# Substitutions in a minibinder against a Leuconostoc DUF4325 protein

The target is a DUF4325 domain-containing protein from Leuconostoc.

Target sequence: MIVYVHDIVEDSFSPIFGKLLWQEVEKNGNVVRESEITLDFYGIDGFTTLFFNAMFIEIKEKYAKEQALKIIDKIIIKNIGDNDVKTFYRSQRGIKSKIDPENV

Starting binder: MTEEELRLLREVEQYEQDIKEYANDREDVLDFFEKLERRIEQIPNPDLKEMLLKRLSKQMKEYLGQ

A model of the two together, with the target as the first chain:
């Protein structure tokens, strides 16, 4: 499935909108059954690590460890600026460490 | 305090709670404070800007200077 981030959130700064983004992703389809979850960032930039942390925390809190890691690995980012790519993957590494501390 | 000033103060208070809830480590907190400072610097009202920057500096010291 493909989600156009700028259609859902106008604010890349506040972490509450990272939470809302994931809630809208879950409304758009069954994230457990999907093979890929594409987030398209066209038209929006300047994300905080807390924005992506809040998004990933929604996954961590809803799903068991094994399933949460599988869902996170299905996320594909498109049309994202270089600094925001770094921010996204920093957040992803952080949440994976919290989900599975044995793989630190 | 004006209605606009109250809204901005509440927004800053919400960000302080957001740090507690959503930061994974100290680097996340520092990144967020730096970006928040940059947003406050863009406020055209100089008295409000100074008040919010002073509040932010106090919150950073409390977080870091335990």
């Amino acid at each position: 499935m493909i989600v156009y981030v700028h259609d859902i959130v106008e604010d890349s700064f506040s972490p509450i909108f990272g939470k809302l983004l994931w809630q809208e992703v879950e409304k758009n389809g069954n994230v457990v059954r999907e093979s890929e979850i594409t987030l398209d960032f066209y038209g929006i930039d300047g994300f905080t690590t807390l924005f992506f942390n809040a998004m990933f925390i929604e996954i961590k809190e809803k799903y068991a460890k094994e399933q949460a890691l599988k869902i996170i690995d299905k996320i594909i980012i498109k049309n994202i600026g270089d600094n925001d790519v770094k921010t996204f993957y920093r957040s992803q590494r952080g949440i994976k460490s919290k989900i599975d501390p044995e793989n630190v | 305090m004006t209605e606009e000033e109250l809204r901005l103060l509440r927004e800053v208070e919400q960000y302080e709670q957001d740090i507690k809830e959503y930061a994974n480590d100290r680097e996340d907190v520092l990144d967020f404070f730096e970006k928040l400072e940059r947003r406050i610097e863009q406020i055209p009202n100089p008295d409000l800007k100074e008040m919010l920057l002073k509040r932010l500096s106090k919150q950073m010291k409390e977080y870091l200077g335990q």

All structures and binding outcomes here come from computation, and nothing has been measured.

## Step 1: K35G/E41R

Predicted affinity increases sharply with K35G/E41R, which becomes the running best. Both positions are in the binder's second helix. K35 lies against target F13 and hydrogen-bonds to the backbone of target F47, whereas glycine only grazes target T48. Position 41 makes no lasting contact with either side chain.

On the binder's first helix, E4 now reaches target F13, and R7 gains a salt bridge and a backbone hydrogen bond with target E10. Binder Y15 and F32 leave F13, and binder N24 loses its hydrogen bond to target N53. Removing the lysine may let the helices settle differently, but the two substitutions can't be separated.

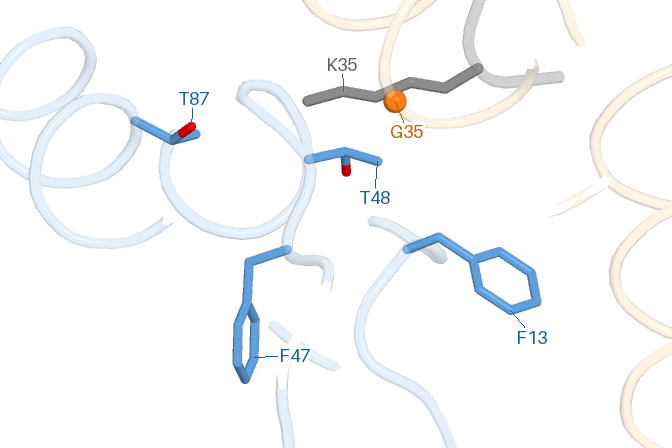
K35G near target F13, F47, T48 and T87, with the old side chain gray, the new one orange and target residues blue. Only one of the repeated predictions is pictured each time, with dashes for its possible hydrogen bonds; the discussion ignores those that don't recur across predictions.

## Step 2: E4K/A23L

E4K/A23L is predicted to bind far worse than the running best and is dropped. Binder E4 rests against target F13, while A23, in the loop after the first helix, just brushes target L50 and N53. The variant can't be placed reliably, so its contacts are unknown. Either the charge reversal or crowding by leucine could be responsible.

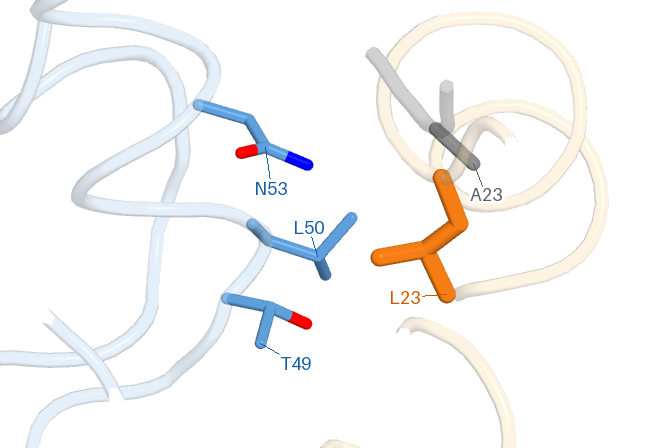
A23L with target T49, L50 and N53.

## Step 3: L36R/R38Y

This second-helix pair, L36R/R38Y, underperforms badly in silico and is not kept. Arginine at binder position 36 still touches target F13, as leucine does, and Y38 trades a faint contact with target F47 for one with G46. Meanwhile, binder R7 loses its salt bridge and hydrogen bond to target E10. That loss may matter, as may putting a charge beside the F13 ring.

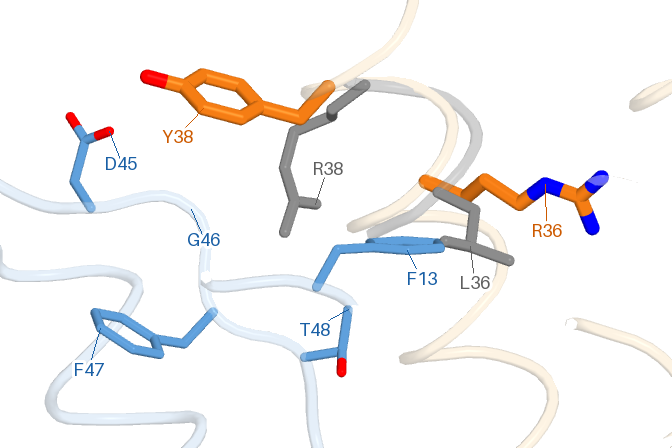
L36R/R38Y beside target F13, D45, G46, F47 and T48.

## Step 4: R7K

R7K alone ranks far lower, so arginine stays. From the first helix, binder R7 forms salt bridges with target E10 and D11, hydrogen-bonds to the E10 backbone and lies against target F13 and F17. Lysine keeps the hydrogen bond and touches D11, but loses the salt bridges and the aromatic contacts. Binder E4 also leaves F13.

Positive charge is apparently not enough. Arginine's broad, flat guanidinium group can engage carboxylates and rings together, which lysine's small amine does less well.

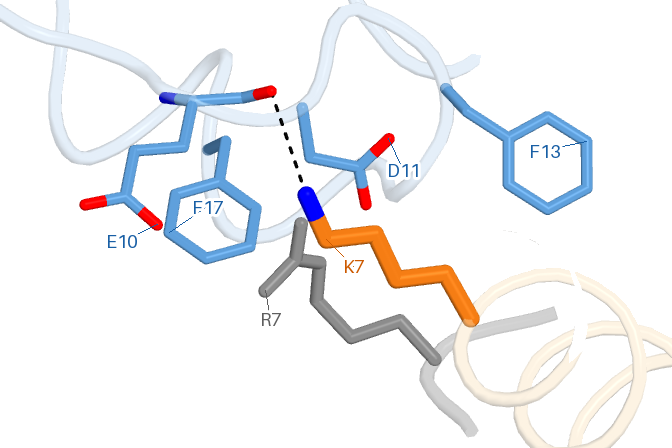
R7K among target E10, D11, F13 and F17.

## Step 5: E27T/D28Q

Predicted affinity decreases steeply with E27T/D28Q, and the running best stands. Both original residues, early in the binder's second helix, form salt bridges with target R90. D28 also touches target T49 and hydrogen-bonds to N53. The variant has no dependable binding mode to inspect, but removing both negative charges beside R90 is a plausible cause.

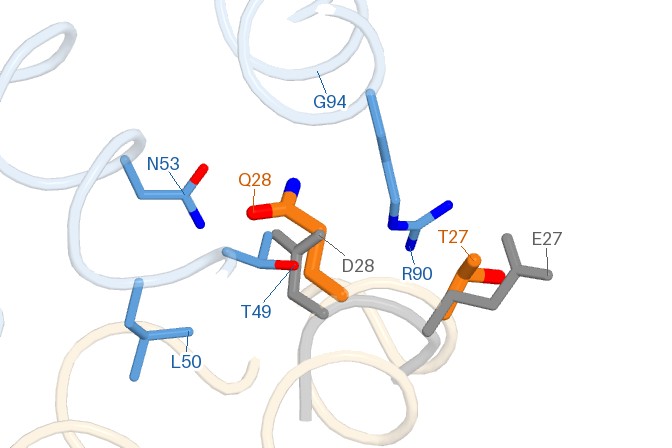
E27T/D28Q laid onto the earlier design's pose, with target T49, L50, N53, R90 and G94.

## Step 6: L8D/L36Y

L8D/L36Y is expected to hurt a great deal and is discarded. The binder's L8 and L36 meet target F13 from the first and second helices, giving its ring nonpolar neighbors. Aspartate brings a charge into that setting, and tyrosine needs more room. Either could disrupt the fit, though the predicted placement is too uncertain to show how.

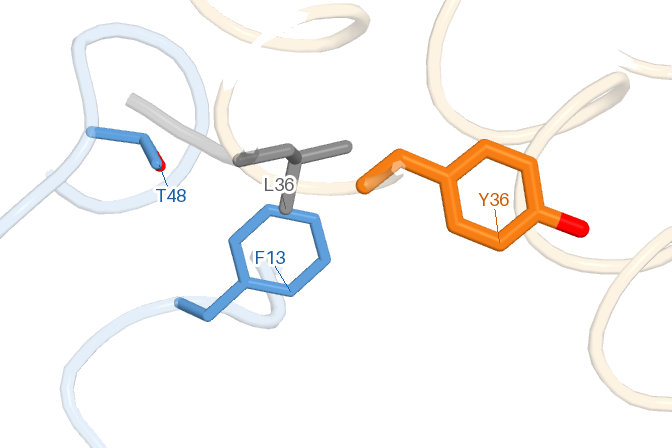
L36Y next to target F13 and T48.

## Step 7: E11L/D28F

With E11L/D28F the binder ranks far lower, and neither substitution is kept. Binder E11, on the first helix, touches target F13, and binder D28 makes polar contacts with target N53 and R90. Phenylalanine can supply neither that hydrogen bond nor that salt bridge, making it the likelier culprit. However, no trustworthy complex emerges, and E11L may contribute.

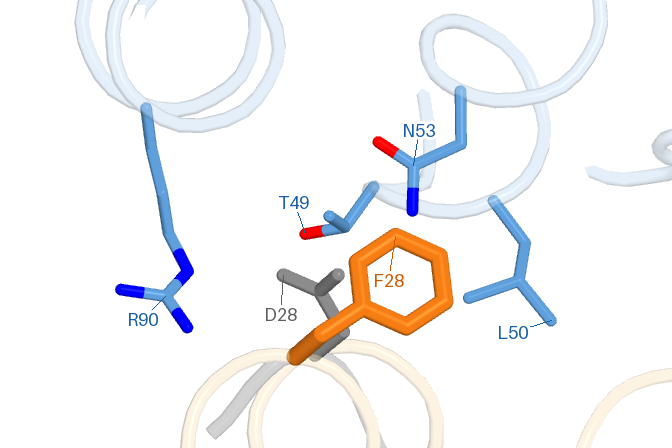
D28F superimposed on the earlier design's pose, with target T49, L50, N53 and R90.

## Step 8: E21R/R39I

E21R/R39I is predicted to bind much worse, leaving the running best unchanged. Binder E21, late in the first helix, only skims target I57. Binder R39, on the second, lies against target F13 and hydrogen-bonds to S12 and the D45 backbone. Isoleucine's shorter, nonpolar side chain can't make those bonds, which may explain the drop, but the variant's position on the target is unresolved.

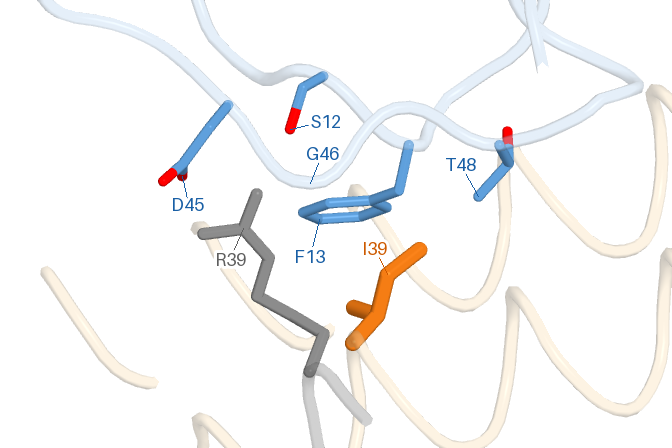
R39I laid onto the earlier design's pose, with target S12, F13, D45, G46 and T48.

## Step 9: I19Y/F32M

I19Y/F32M underperforms by a wide margin in silico and is set aside. Binder position 19, on the first helix, has only a glancing contact with target L50 either way. On the second helix, methionine keeps F32's contacts with target T48 and L50 but exchanges P15 for T49.

The whole binder shifts. Its R7 gives up its bonds to target E10 for the backbone of G46, and its E4 leaves target F13. New contacts from binder Q14 to F13 and from binder N24 to target N53 apparently don't compensate. Either substitution could drive the movement.

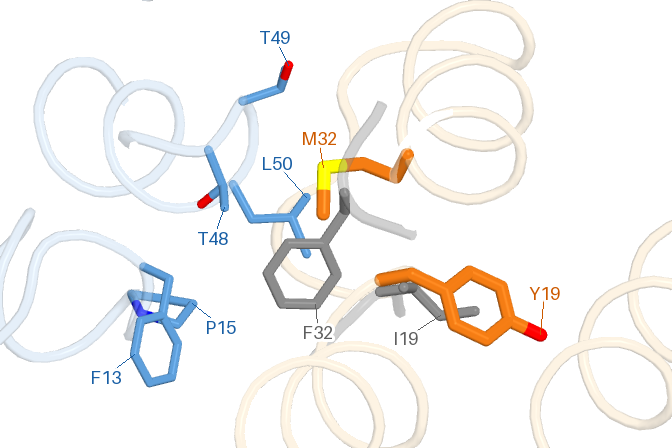
I19Y/F32M with target F13, P15, T48, T49 and L50.

## Step 10: E11R/N24F

Predicted affinity increases with E11R/N24F, the new running best. In the binder's loop, N24 touches only target K98, while phenylalanine spreads across N53, I57, G94, I95 and K98. An aromatic ring suits this patch of isoleucines, where glycine leaves room for a close approach.

On the first helix, R11 keeps the contact with target F13 and adds S14. It also replaces a negative charge near the target's acidic E10 and D11. Both substitutions make chemical sense, and their shares of the gain are unknown.

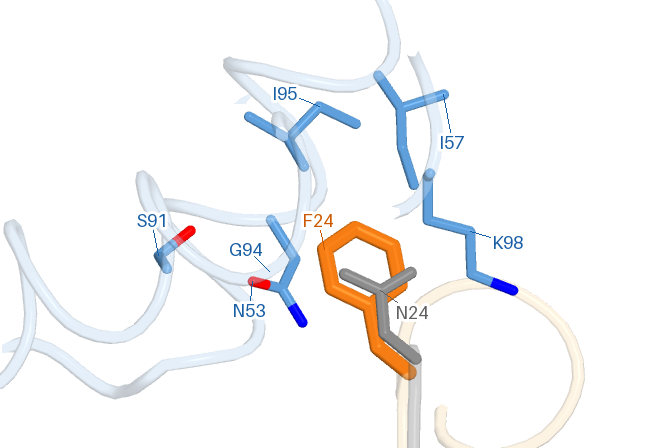
N24F with target N53, I57, S91, G94, I95 and K98.

## Step 11: E5D/D28E

Although both substitutions preserve charge, E5D/D28E ranks far lower and is dropped. Binder position 5, on the first helix, stays off the interface. E28 still touches target T49 and hydrogen-bonds to N53, but the salt bridge to R90 is gone, suggesting that the extra methylene misplaces the carboxylate.

Binder R11 gains a hydrogen bond to target S14, and binder A23 meets target L50. Against that, binder E4 leaves target F13 and binder R7 loses its bond to the target's E10 backbone.

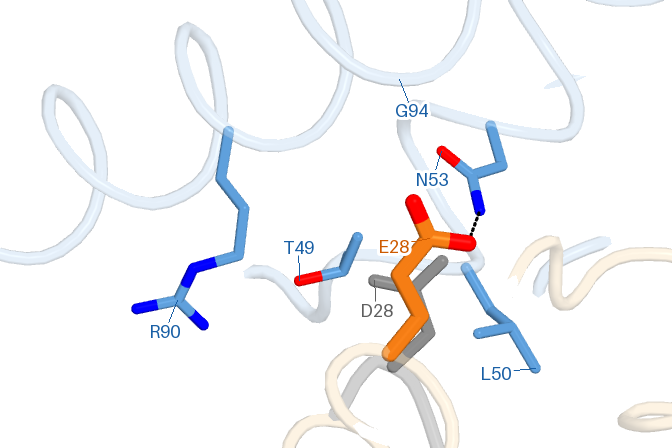
D28E near target T49, L50, N53, R90 and G94.

## Step 12: Y15D/D31E

Y15D/D31E is expected to hurt, so the running best stays. Binder position 15, on the first helix, makes no persistent contact before or after. On the second helix, E31 keeps D31's hydrogen bonds to target T49 and adds a salt bridge to R90. Binder R11 also pairs with target D11, and binder D28 and F32 gain contacts with target L50 and F13, respectively.

The new contacts don't explain the decline. A possible cost is that binder E4 again leaves F13 while R7 loses its bond to the target's E10 backbone.

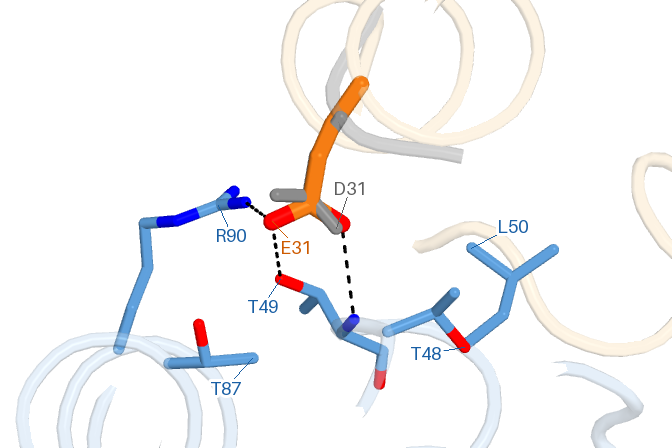
D31E with target T48, T49, L50, T87 and R90.

## Step 13: D47G

Predicted affinity is essentially unchanged by D47G, which is not carried forward. The position is on the binder's third helix, away from the target, so a neutral result is unsurprising. A close approach between the negative charges of binder E3 and target E10 disappears without evident benefit.

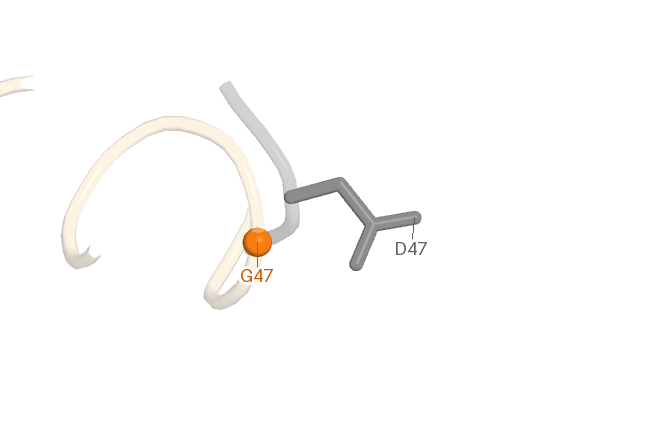
D47G, with no target residue close enough to be drawn.

## Step 14: R7K

Tried on the current running best, R7K is predicted to bind worse and is again left out. This time lysine holds only a salt bridge to target E10, giving up arginine's backbone hydrogen bond and its contacts with D11, F13 and F17. Binder R11 gains a hydrogen bond to target S14, but binder E4 leaves F13 and binder R39 releases the target's D45 backbone. In both backgrounds, lysine seems to do only part of arginine's job.

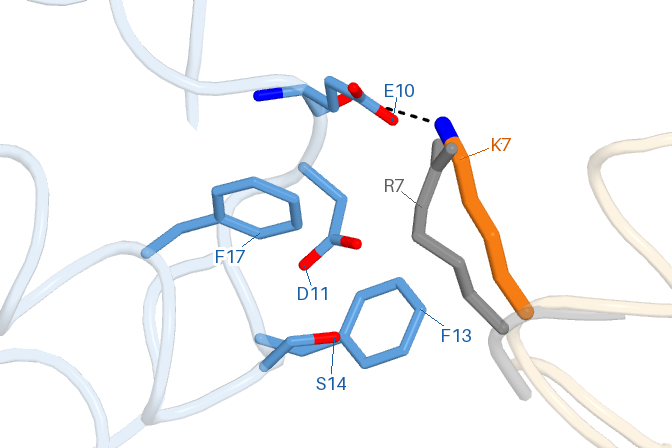
R7K alongside target E10, D11, F13, S14 and F17.

## Step 15: E27Q/F32L

E27Q/F32L performs about the same in silico, and the running best is retained. Binder Q27 rests against target R90, as E27 does in this background. Binder L32 keeps target T48 and L50 but no longer reaches P15. Nearby, binder D31 loosens its hold on target T49 and forms a salt bridge with R90.

Neither the charge at 27 nor the ring at 32 looks essential here, although D31 may be compensating. This also casts more suspicion on D28Q in step 5.

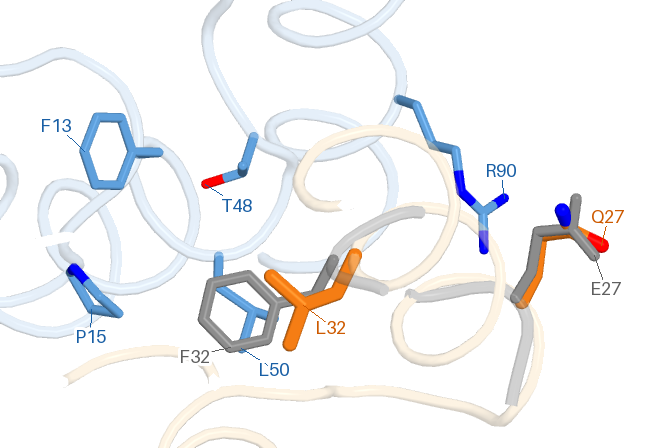
E27Q/F32L with target F13, P15, T48, L50 and R90.

## Step 16: D28E

On its own, D28E decreases predicted affinity, so aspartate stays. As in step 11, glutamate keeps target T49 and N53 but misses the salt bridge to R90. Binder A23 gains target L50, while binder E4 and R7 leave target F13 and R7 loses its bond to the E10 backbone. With the substitution isolated, side-chain length appears to matter, perhaps by affecting how the whole binder sits.

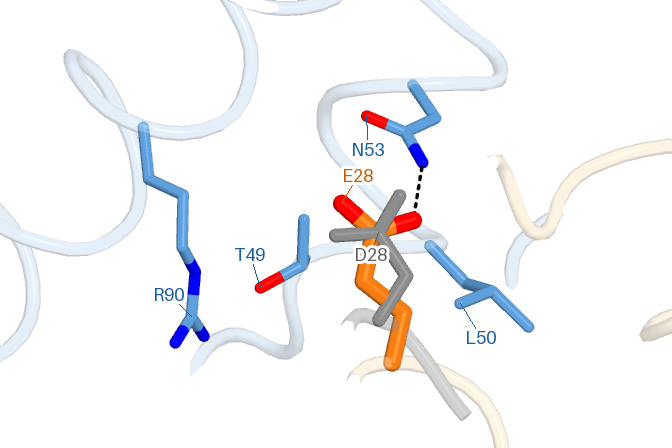
D28E beside target T49, L50, N53 and R90.

## Step 17: D31L

D31L ranks higher and becomes the running best. Binder D31 hydrogen-bonds to the side chain and backbone of target T49. Leucine gives up those bonds and lies against both T49 and R90, while the backbone of binder D28 picks up a hydrogen bond to T49.

Leucine probably suits the threonine's methyl group and the nonpolar stem of the arginine, and it avoids the cost of stripping water from a carboxylate. This fits step 12, where a longer acid at this position brings no net gain.

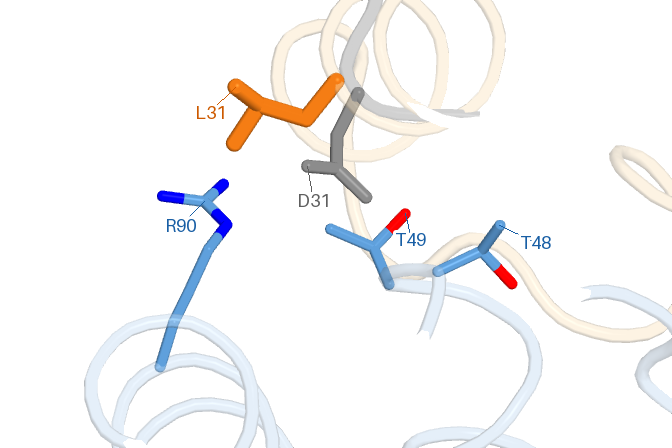
D31L with target T48, T49 and R90.

## What this target wants from a binder

The best design overall carries E11R/N24F/D31L/K35G/E41R. It is predicted to bind far better than the start, with a confidently modelled interface.

Final binder: MTEEELRLLRRVEQYEQDIKEYAFDREDVLLFFEGLERRIRQIPNPDLKEMLLKRLSKQMKEYLGQ

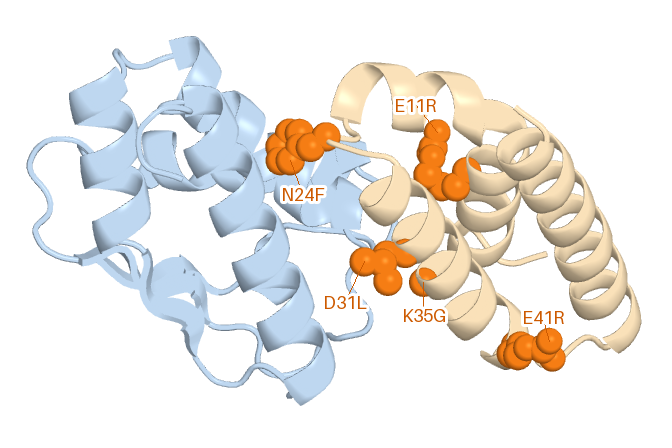
The final complex, with the target pale blue, the binder pale orange and side chains that differ from the start as orange spheres.

Around target F13, the predictions favor arginine at binder position 7, where it also engages target E10, D11 and F17. Binder L8 and L36 give F13 nonpolar neighbors, and E4, R11 and R39 complete its surroundings. Glycine at 35 belongs to the largest predicted gain, though only together with E41R.

At target N53 and R90, the predictions favor a short acid at binder position 28, with D25 and E27 also pairing with R90. Nonpolar side chains suit the adjoining surfaces: leucine at 31 against target T49 and R90, phenylalanine or possibly leucine at 32 against T48 and L50, and Y22 against P15, L50 and A54. Phenylalanine at 24 covers target I57, G94 and I95, although its predicted benefit is shared with E11R.

The clearest substitutions to avoid are R7K and D28E, each of which lowers predicted affinity by itself despite preserving charge. Uncharged residues at 28, charged ones at 8 or 36, tyrosine at 36 and isoleucine at 39 also look unfavorable, with less certainty because each is tested only in a pair.